# Refining a nanobody against a DUF3303 protein

The target is a DUF3303 domain-containing protein from Alphaproteobacteria. Its site combines a helical face with a neighbouring strand.

Target sequence: MLFHVTHTHDYQTCMAHREEARNEFNDGFTKAAAANKVQILATYNNRGRHTRIWILEAPDYHAVDKALEPILKFGNYDIMPVSAM

Starting nanobody: QVQLVESGGGLVQAGGSLRLSCAASGSIISINEMGWYRQAPGKQREVVATSGRSRDTYYADSVKGRFTISRDNDKNTVDLQMNNLKPEDTADYYCRALAQLEDYPVLAYWGQGTQVTVSS

Structure prediction before any mutation:
Amino acid sequence: MLFHVTHTHDYQTCMAHREEARNEFNDGFTKAAAANKVQILATYNNRGRHTRIWILEAPDYHAVDKALEPILKFGNYDIMPVSAM
Amino acid sequence: QVQLVESGGGLVQAGGSLRLSCAASGSIISINEMGWYRQAPGKQREVVATSGRSRDTYYADSVKGRFTISRDNDKNTVDLQMNNLKPEDTADYYCRALAQLEDYPVLAYWGQGTQVTVSS
């Protein structure tokens, strides 16, 4: 199944200039995705909106939810099932 | 353009060792993750091991303690040391990189694969 996933965070808590937090966020997600059979197909960033967007392929919602668990502390997430056109 | 080139596959007896290597080349700004996947005949492709930008690693349960992934960020290479090989490790092994090229999002790139055959 394909998913469009959005991460958002508050401008006061932005990780852009905090290397350790940024590495924990990025590597935490890629590691958890591997562990839960979640394929990261594309990653987009909108700095002004403090938003990260992923296009994922995963077996179900539960797999995506588990892949986000290590990074839930960094912001809010919207998990949206999508289909290719 | 990104190219991933695998090497090191072959035929080995059970209990033996192999070392796979993968080099990424092209107009690469950064690589967020490199890893190894495998696909046995009639089965789905599965993750074997991954290494993130800060070298945090993941291993599938079936290979923990036997396989070791290592990444060289200066050379954009990832190696897989495979020890105590078993017949069930027989598969095509694929390198994958999550990489950013200039003016593109981070995308997944795959190598052509290298065959590993473990005979009993």
């Amino acid at each position: 199944m394909l998913f469009h996933v959005t991460h958002t965070h508050d401008y006061q808590t932005c990780m852009a200039h905090r290397e350790e937090a940024r590495n924990e966020f990025n590597d935490g997600f890629t590691k958890a995705a591997a562990a839960n059979k979640v394929q990261i197909l594309a990653t987009y960033n909108n700095r002004g909106r403090h938003t990260r967007i992923w296009i994922l392929e995963a077996p179900d919602y539960h797999a995506v939810d588990k892949a986000l668990e290590p990074i839930l502390k960094f912001g809010n997430y919207d998990i949206m099932p999508v289909s290719a056109m | 353009q990104v190219q991933l080139v695998e090497s090191g596959g072959g035929l080995v007896q059970a209990g033996g060792s192999l070392r796979l290597s993968c080099a990424a080349s092209g107009s690469i700004i950064s690589i967020n993750e490199m890893g190894w996947y495998r696909q046995a005949p009639g089965k789905q492709r599965e993750v074997v091991a991954t290494s993130g930008r800060s070298r945090d690693t993941y291993y599938a349960d079936s290979v923990k303690g036997r396989f070791t992934i290592s990444r060289d960020n200066d050379k954009n290479t990832v190696d897989l040391q495979m020890n105590n090989l078993k017949p069930e490790d027989t598969a095509d092994y694929y390198c994958r990189a999550l990489a950013q090229l200039e003016d593109y999002p981070v995308l997944a790139y795959w190598g052509q694969g290298t065959q590993v055959t473990v005979s009993s």

Numbering runs sequentially along each chain and follows no antibody scheme. All structures and binding outcomes here are computed, and none has been tested experimentally.

At the start, the nanobody's CDR2 loop meets target helix residues N23 to A35, while CDR3 lies along target strand residues Q39 to Y44. Each step makes substitutions in the nanobody's parent sequence, the best design so far, and is judged against it.

## Y104->G and V106->G

How do Y104->G and V106->G affect the bound state? It is predicted to be stabilised, and both are kept.

In CDR3, position 104 has no steady contact either way, and 106 retains its backbone hydrogen bond with target T43. Binder R96 switches its hydrogen bond from target Q39 to the I40 backbone, and binder A108 gains a backbone bond with target L41, although binder D56 stops packing against target K31. Glycine's flexibility may help the loop settle along the strand.

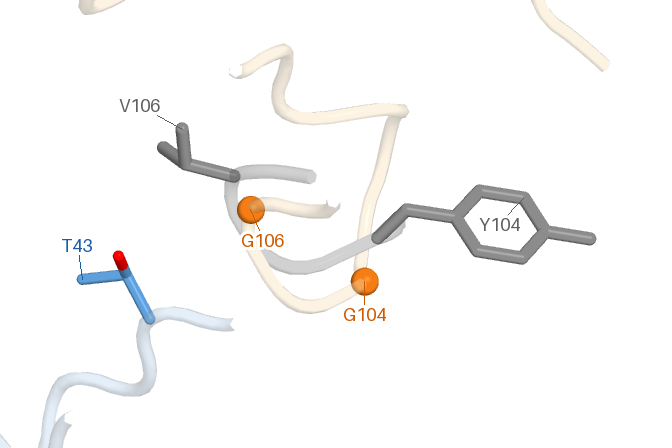
Y104->G and V106->G near target T43, with old side chains gray, new ones orange and target residues blue. The close-ups each come from a single predicted structure, whose polar contacts are dashed; a bond that most other predictions lack is treated as absent in the text.

## D56->A

Gain, loss or no change from D56->A? A predicted gain, which is carried forward.

This CDR2 aspartate forms a salt bridge with target K31 but also presses against the acidic target D27. Alanine packs against both and adds a backbone hydrogen bond to D27. Relieving charge repulsion plausibly outweighs losing the salt bridge.

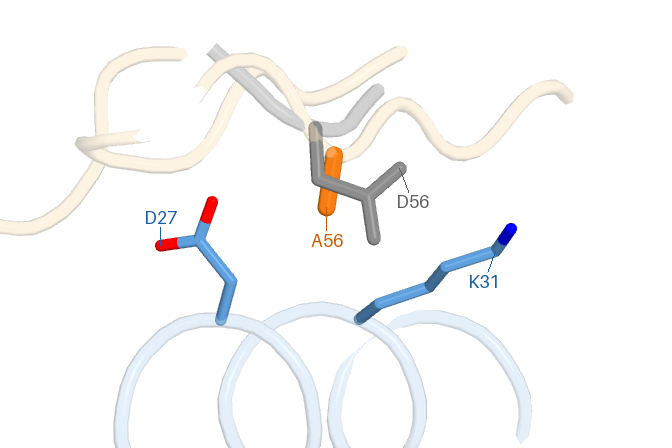
D56->A with target D27 and K31.

## A56->V and L107->T

What consequence do A56->V and L107->T have? Modelled binding becomes weaker, so the parent sequence stays.

V56 still touches target D27 and K31 but loses the backbone bond to D27. In CDR3, threonine contacts target A42 as leucine does, with less hydrophobic surface. Either substitution could be responsible.

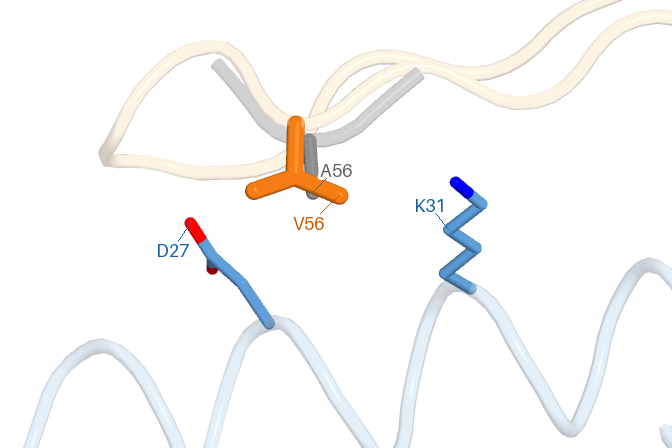
A56->V with target D27 and K31.

## L98->T and G106->P

Is there any binding benefit from L98->T and G106->P? None: the pair is a large predicted liability and is dropped.

No reliable pose emerges. In the parent sequence, CDR3's L98 rests against target I40, and G106 pairs with the T43 backbone. Threonine offers less hydrophobic reach, and proline lacks the amide hydrogen used in strand pairing, so both are plausible culprits.

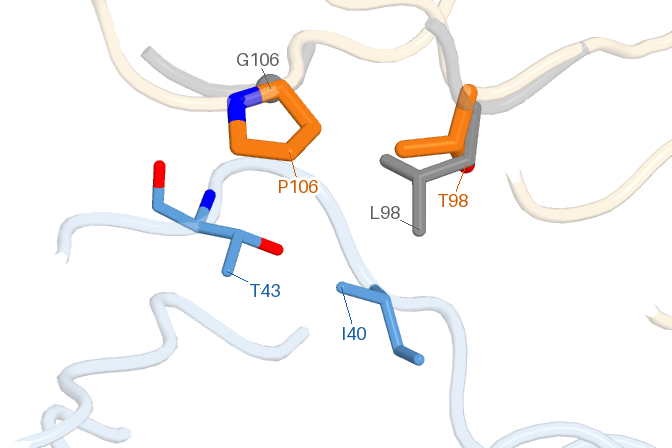
L98->T and G106->P laid onto the earlier pose, with target I40 and T43.

## S54->R and A56->W

Do S54->R and A56->W improve, impair or maintain binding? They are predicted to impair it greatly, and neither is kept.

R54 gains a salt bridge with target D27, and W56 spreads across target D27, T30 and K31. However, backbone bonds to the helix disappear at binder positions 53, 54, 56 and 57, as does serine's hydrogen bond to target N23. The added bulk probably displaces CDR2.

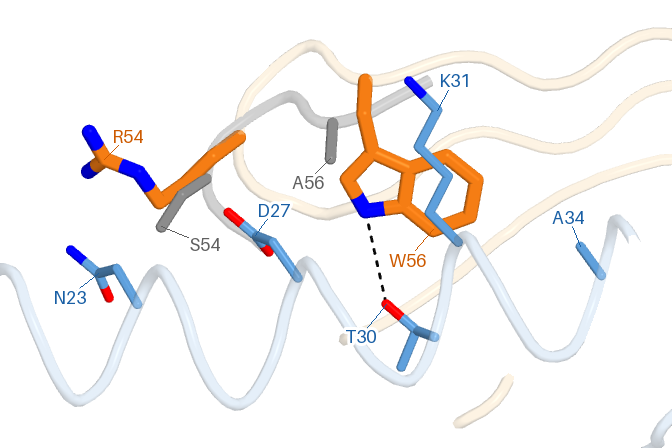
S54->R and A56->W with target N23, D27, T30, K31 and A34.

## R96->K and L98->F

Does the variant with R96->K and L98->F represent an improvement? No, it is a large predicted regression and is discarded.

Both CDR3 residues normally engage target I40, R96 by a hydrogen bond to its backbone and L98 by packing. Lysine has less reach, and phenylalanine is broader and more rigid, but with no trustworthy pose the cause remains uncertain.

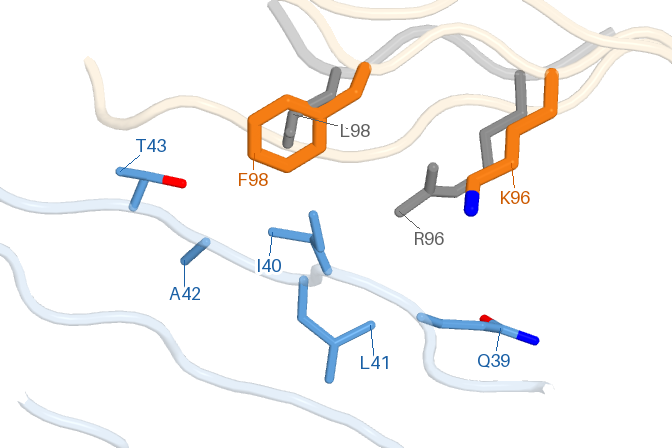
R96->K and L98->F beside target Q39 to T43.

## N32->L and S54->A

What do N32->L and S54->A do to the bound state? They are expected to stabilise it, and both join the parent sequence.

In CDR1, N32 only grazes target T30, and leucine brushes T30 and T43. A54 gives up serine's hydrogen bond to target N23 while retaining its packing there and its backbone bond to D27. That N23 bond seems dispensable, but the contacts do not explain the gain.

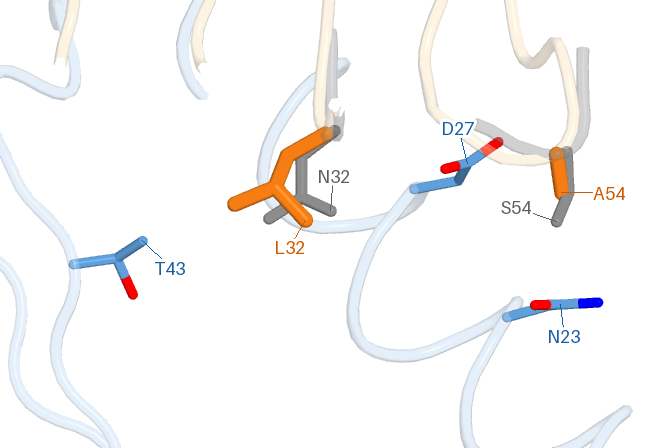
N32->L and S54->A with target N23, D27 and T43.

## L98->F and G106->F

Gain, loss or no change from L98->F with G106->F? A large predicted loss, so the parent sequence stands.

Aromatic rings replace the leucine against target I40 and the glycine paired with target T43. They may crowd the strand, though the complex is too uncertain to show this.

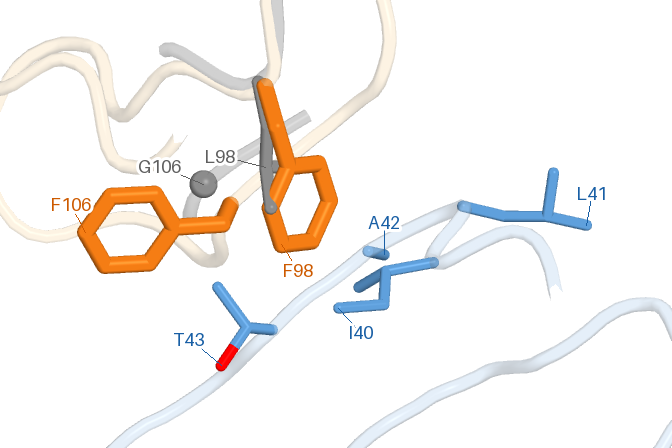
L98->F and G106->F laid onto the earlier pose, with target I40 to T43.

## G52->V and A108->G

What follows for binding from G52->V and A108->G? It is predicted to become much weaker, and both are rejected.

No dependable pose is found. G52 in CDR2 skims target D27 and T30, where valine might not fit. A108 both packs against target L41 and pairs with its backbone, and glycine removes the methyl group available for packing.

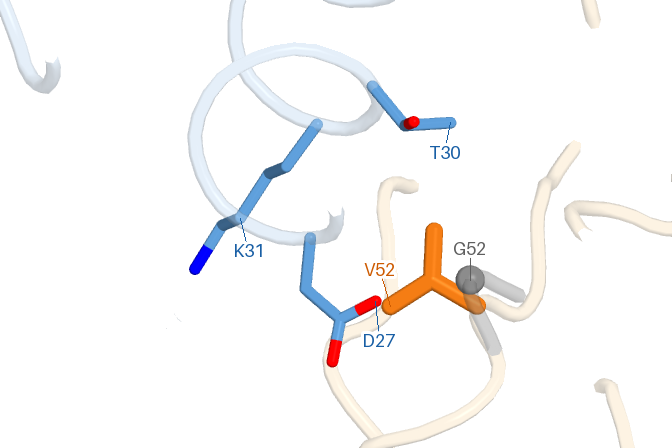
G52->V with target D27, T30 and K31.

## L98->Q

Does L98->Q bring any benefit? No, it is a severe liability in the model and is not retained.

Glutamine still touches target I40 and adds a hydrogen bond to T43. Binder L32 now packs against T43, while binder A108 loses its packing on target L41. This lone substitution suggests that an extra polar bond cannot replace leucine's hydrophobic fit.

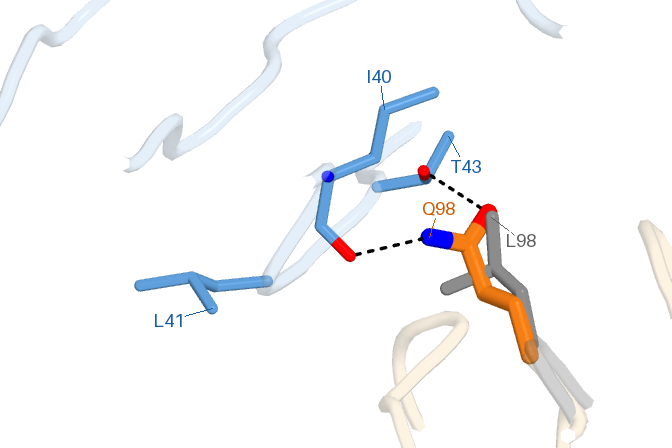
L98->Q with target I40, L41 and T43.

## Y58->V and L98->F

Are Y58->V and L98->F likely to improve, impair or maintain binding? They are predicted to impair it sharply and are set aside.

CDR2's Y58 covers target A34 and A35, which valine may struggle to reach, and phenylalanine again replaces the leucine against target I40. No credible pose results. Every variant with F98 fares this badly, so V58's own effect is unknown.

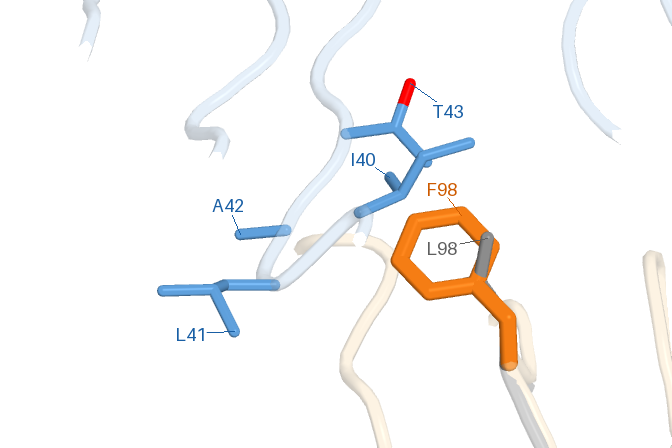
L98->F laid onto the earlier pose, with target I40 to T43.

## L32->R and G106->M

Is the variant with L32->R and G106->M an improvement? No, it is a computed regression, leaving the parent sequence unchanged.

Where leucine makes only glancing contact, arginine packs against target N26 and T30 but approaches the positively charged target R52. M106 retains the backbone bond with target T43, while binder A108 stops packing against L41. Repulsion or added bulk could explain the decline.

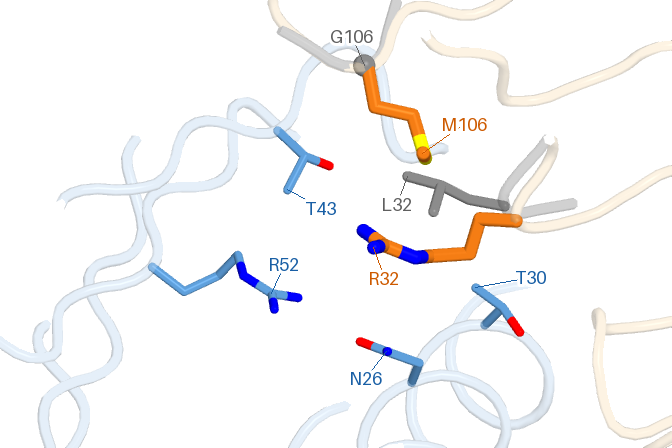
L32->R and G106->M with target N26, T30, T43 and R52.

## P105->V

How does P105->V affect the bound state? Its predicted stability is essentially unaltered, and proline stays.

Both residues pack against target Y44 from CDR3. With valine, binder G104 adds a backbone bond with target N45, extending the strand pairing without evident benefit.

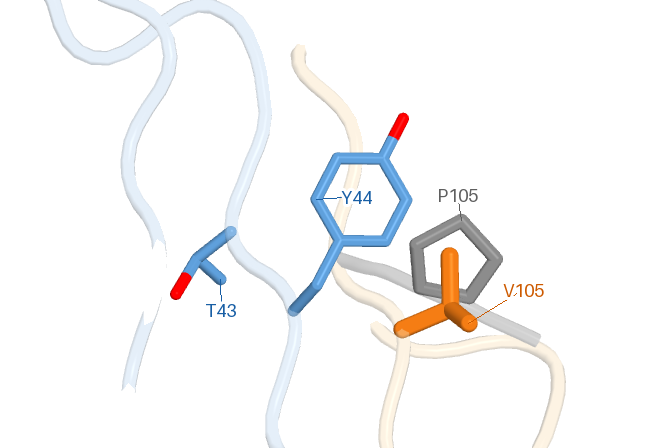
P105->V with target T43 and Y44.

## T57->Q and L107->N

Gain, loss or no change from T57->Q and L107->N? A predicted loss, so neither is adopted.

T57 in CDR2 makes a backbone bond to target K31, which glutamine merely grazes. Asparagine exchanges L107's packing against target A42 for faint contact with L41 and A42. Both contacts loosen, so either could matter.

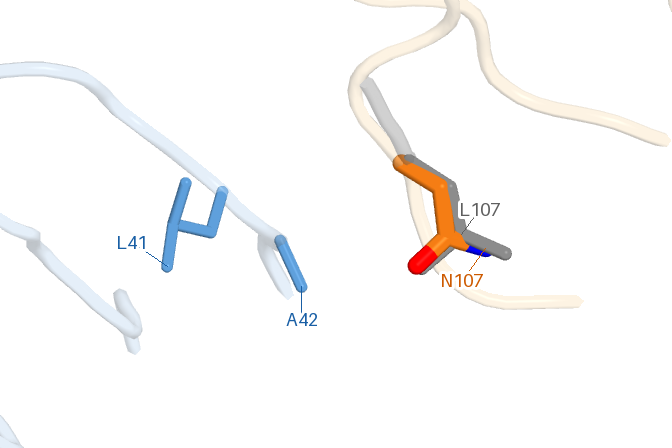
L107->N with target L41 and A42.

## Y58->F

What consequence does Y58->F have? Predicted binding is about the same, and tyrosine remains.

Both rings cover target A34 and A35, suggesting that the hydroxyl contributes little on this nonpolar patch.

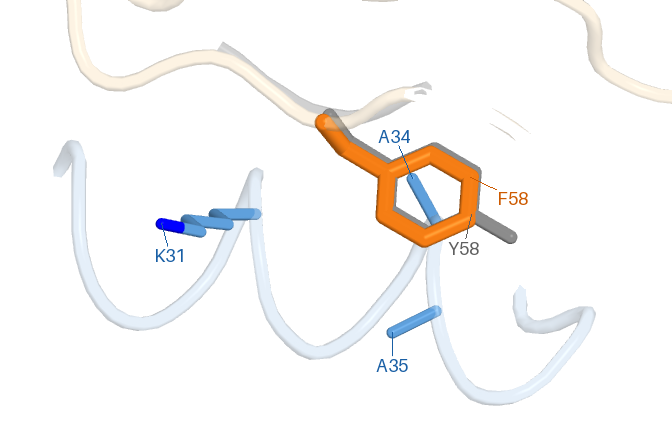
Y58->F with target K31, A34 and A35.

## R55->G and P105->V

Is there any benefit from R55->G with P105->V? Yes, a predicted benefit, and both are kept.

Position 55 in CDR2 retains its backbone bond to target D27. V105 takes over proline's packing against target Y44, and binder G104 again pairs with N45. Since P105->V alone is neutral, the gain points to R55->G or the combination. Glycine may ease the CDR2 turn, though its contacts reveal no reason.

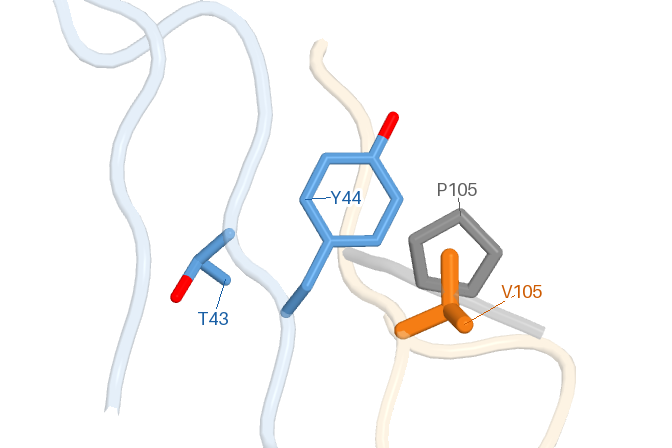
P105->V with target T43 and Y44.

## What the target wants from a binder

The best design carries N32->L, S54->A, R55->G, D56->A, Y104->G, P105->V and V106->G. Its modelled interface is confident, and its predicted binding is far better than at the start.

Final nanobody: QVQLVESGGGLVQAGGSLRLSCAASGSIISILEMGWYRQAPGKQREVVATSGRAGATYYADSVKGRFTISRDNDKNTVDLQMNNLKPEDTADYYCRALAQLEDGVGLAYWGQGTQVTVSS

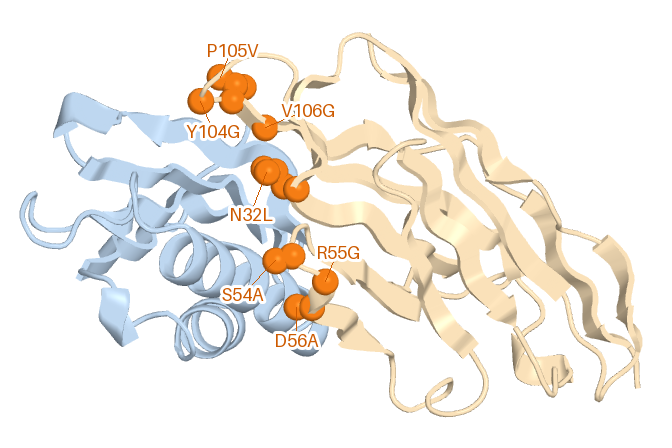
The final complex, with the target pale blue, the binder pale orange and side chains that differ from the start as orange spheres.

On the helix, the predictions favor small residues at binder positions 54 to 56, letting the backbone of 53 to 56 hydrogen-bond to target D27. Binder T57 adds a backbone bond to target K31, and either tyrosine or phenylalanine at 58 covers A34 and A35.

On the strand, they favor backbone pairing of binder G104, G106 and A108 with target N45, T43 and L41. Nonpolar binder V105, L107 and A108 pack against target Y44, A42 and L41. Binder R96 and L98 engage target I40, and every variant replacing L98 fares far worse.

The predictions argue against an acid at binder 56 and, less certainly because those substitutions come in pairs, against bulk at 52, 54, 56 or 106, a positive charge at 32 and polar residues at 107. Here, a new salt bridge or side-chain hydrogen bond appears to be worth less than close backbone contact and well-fitted hydrophobic packing.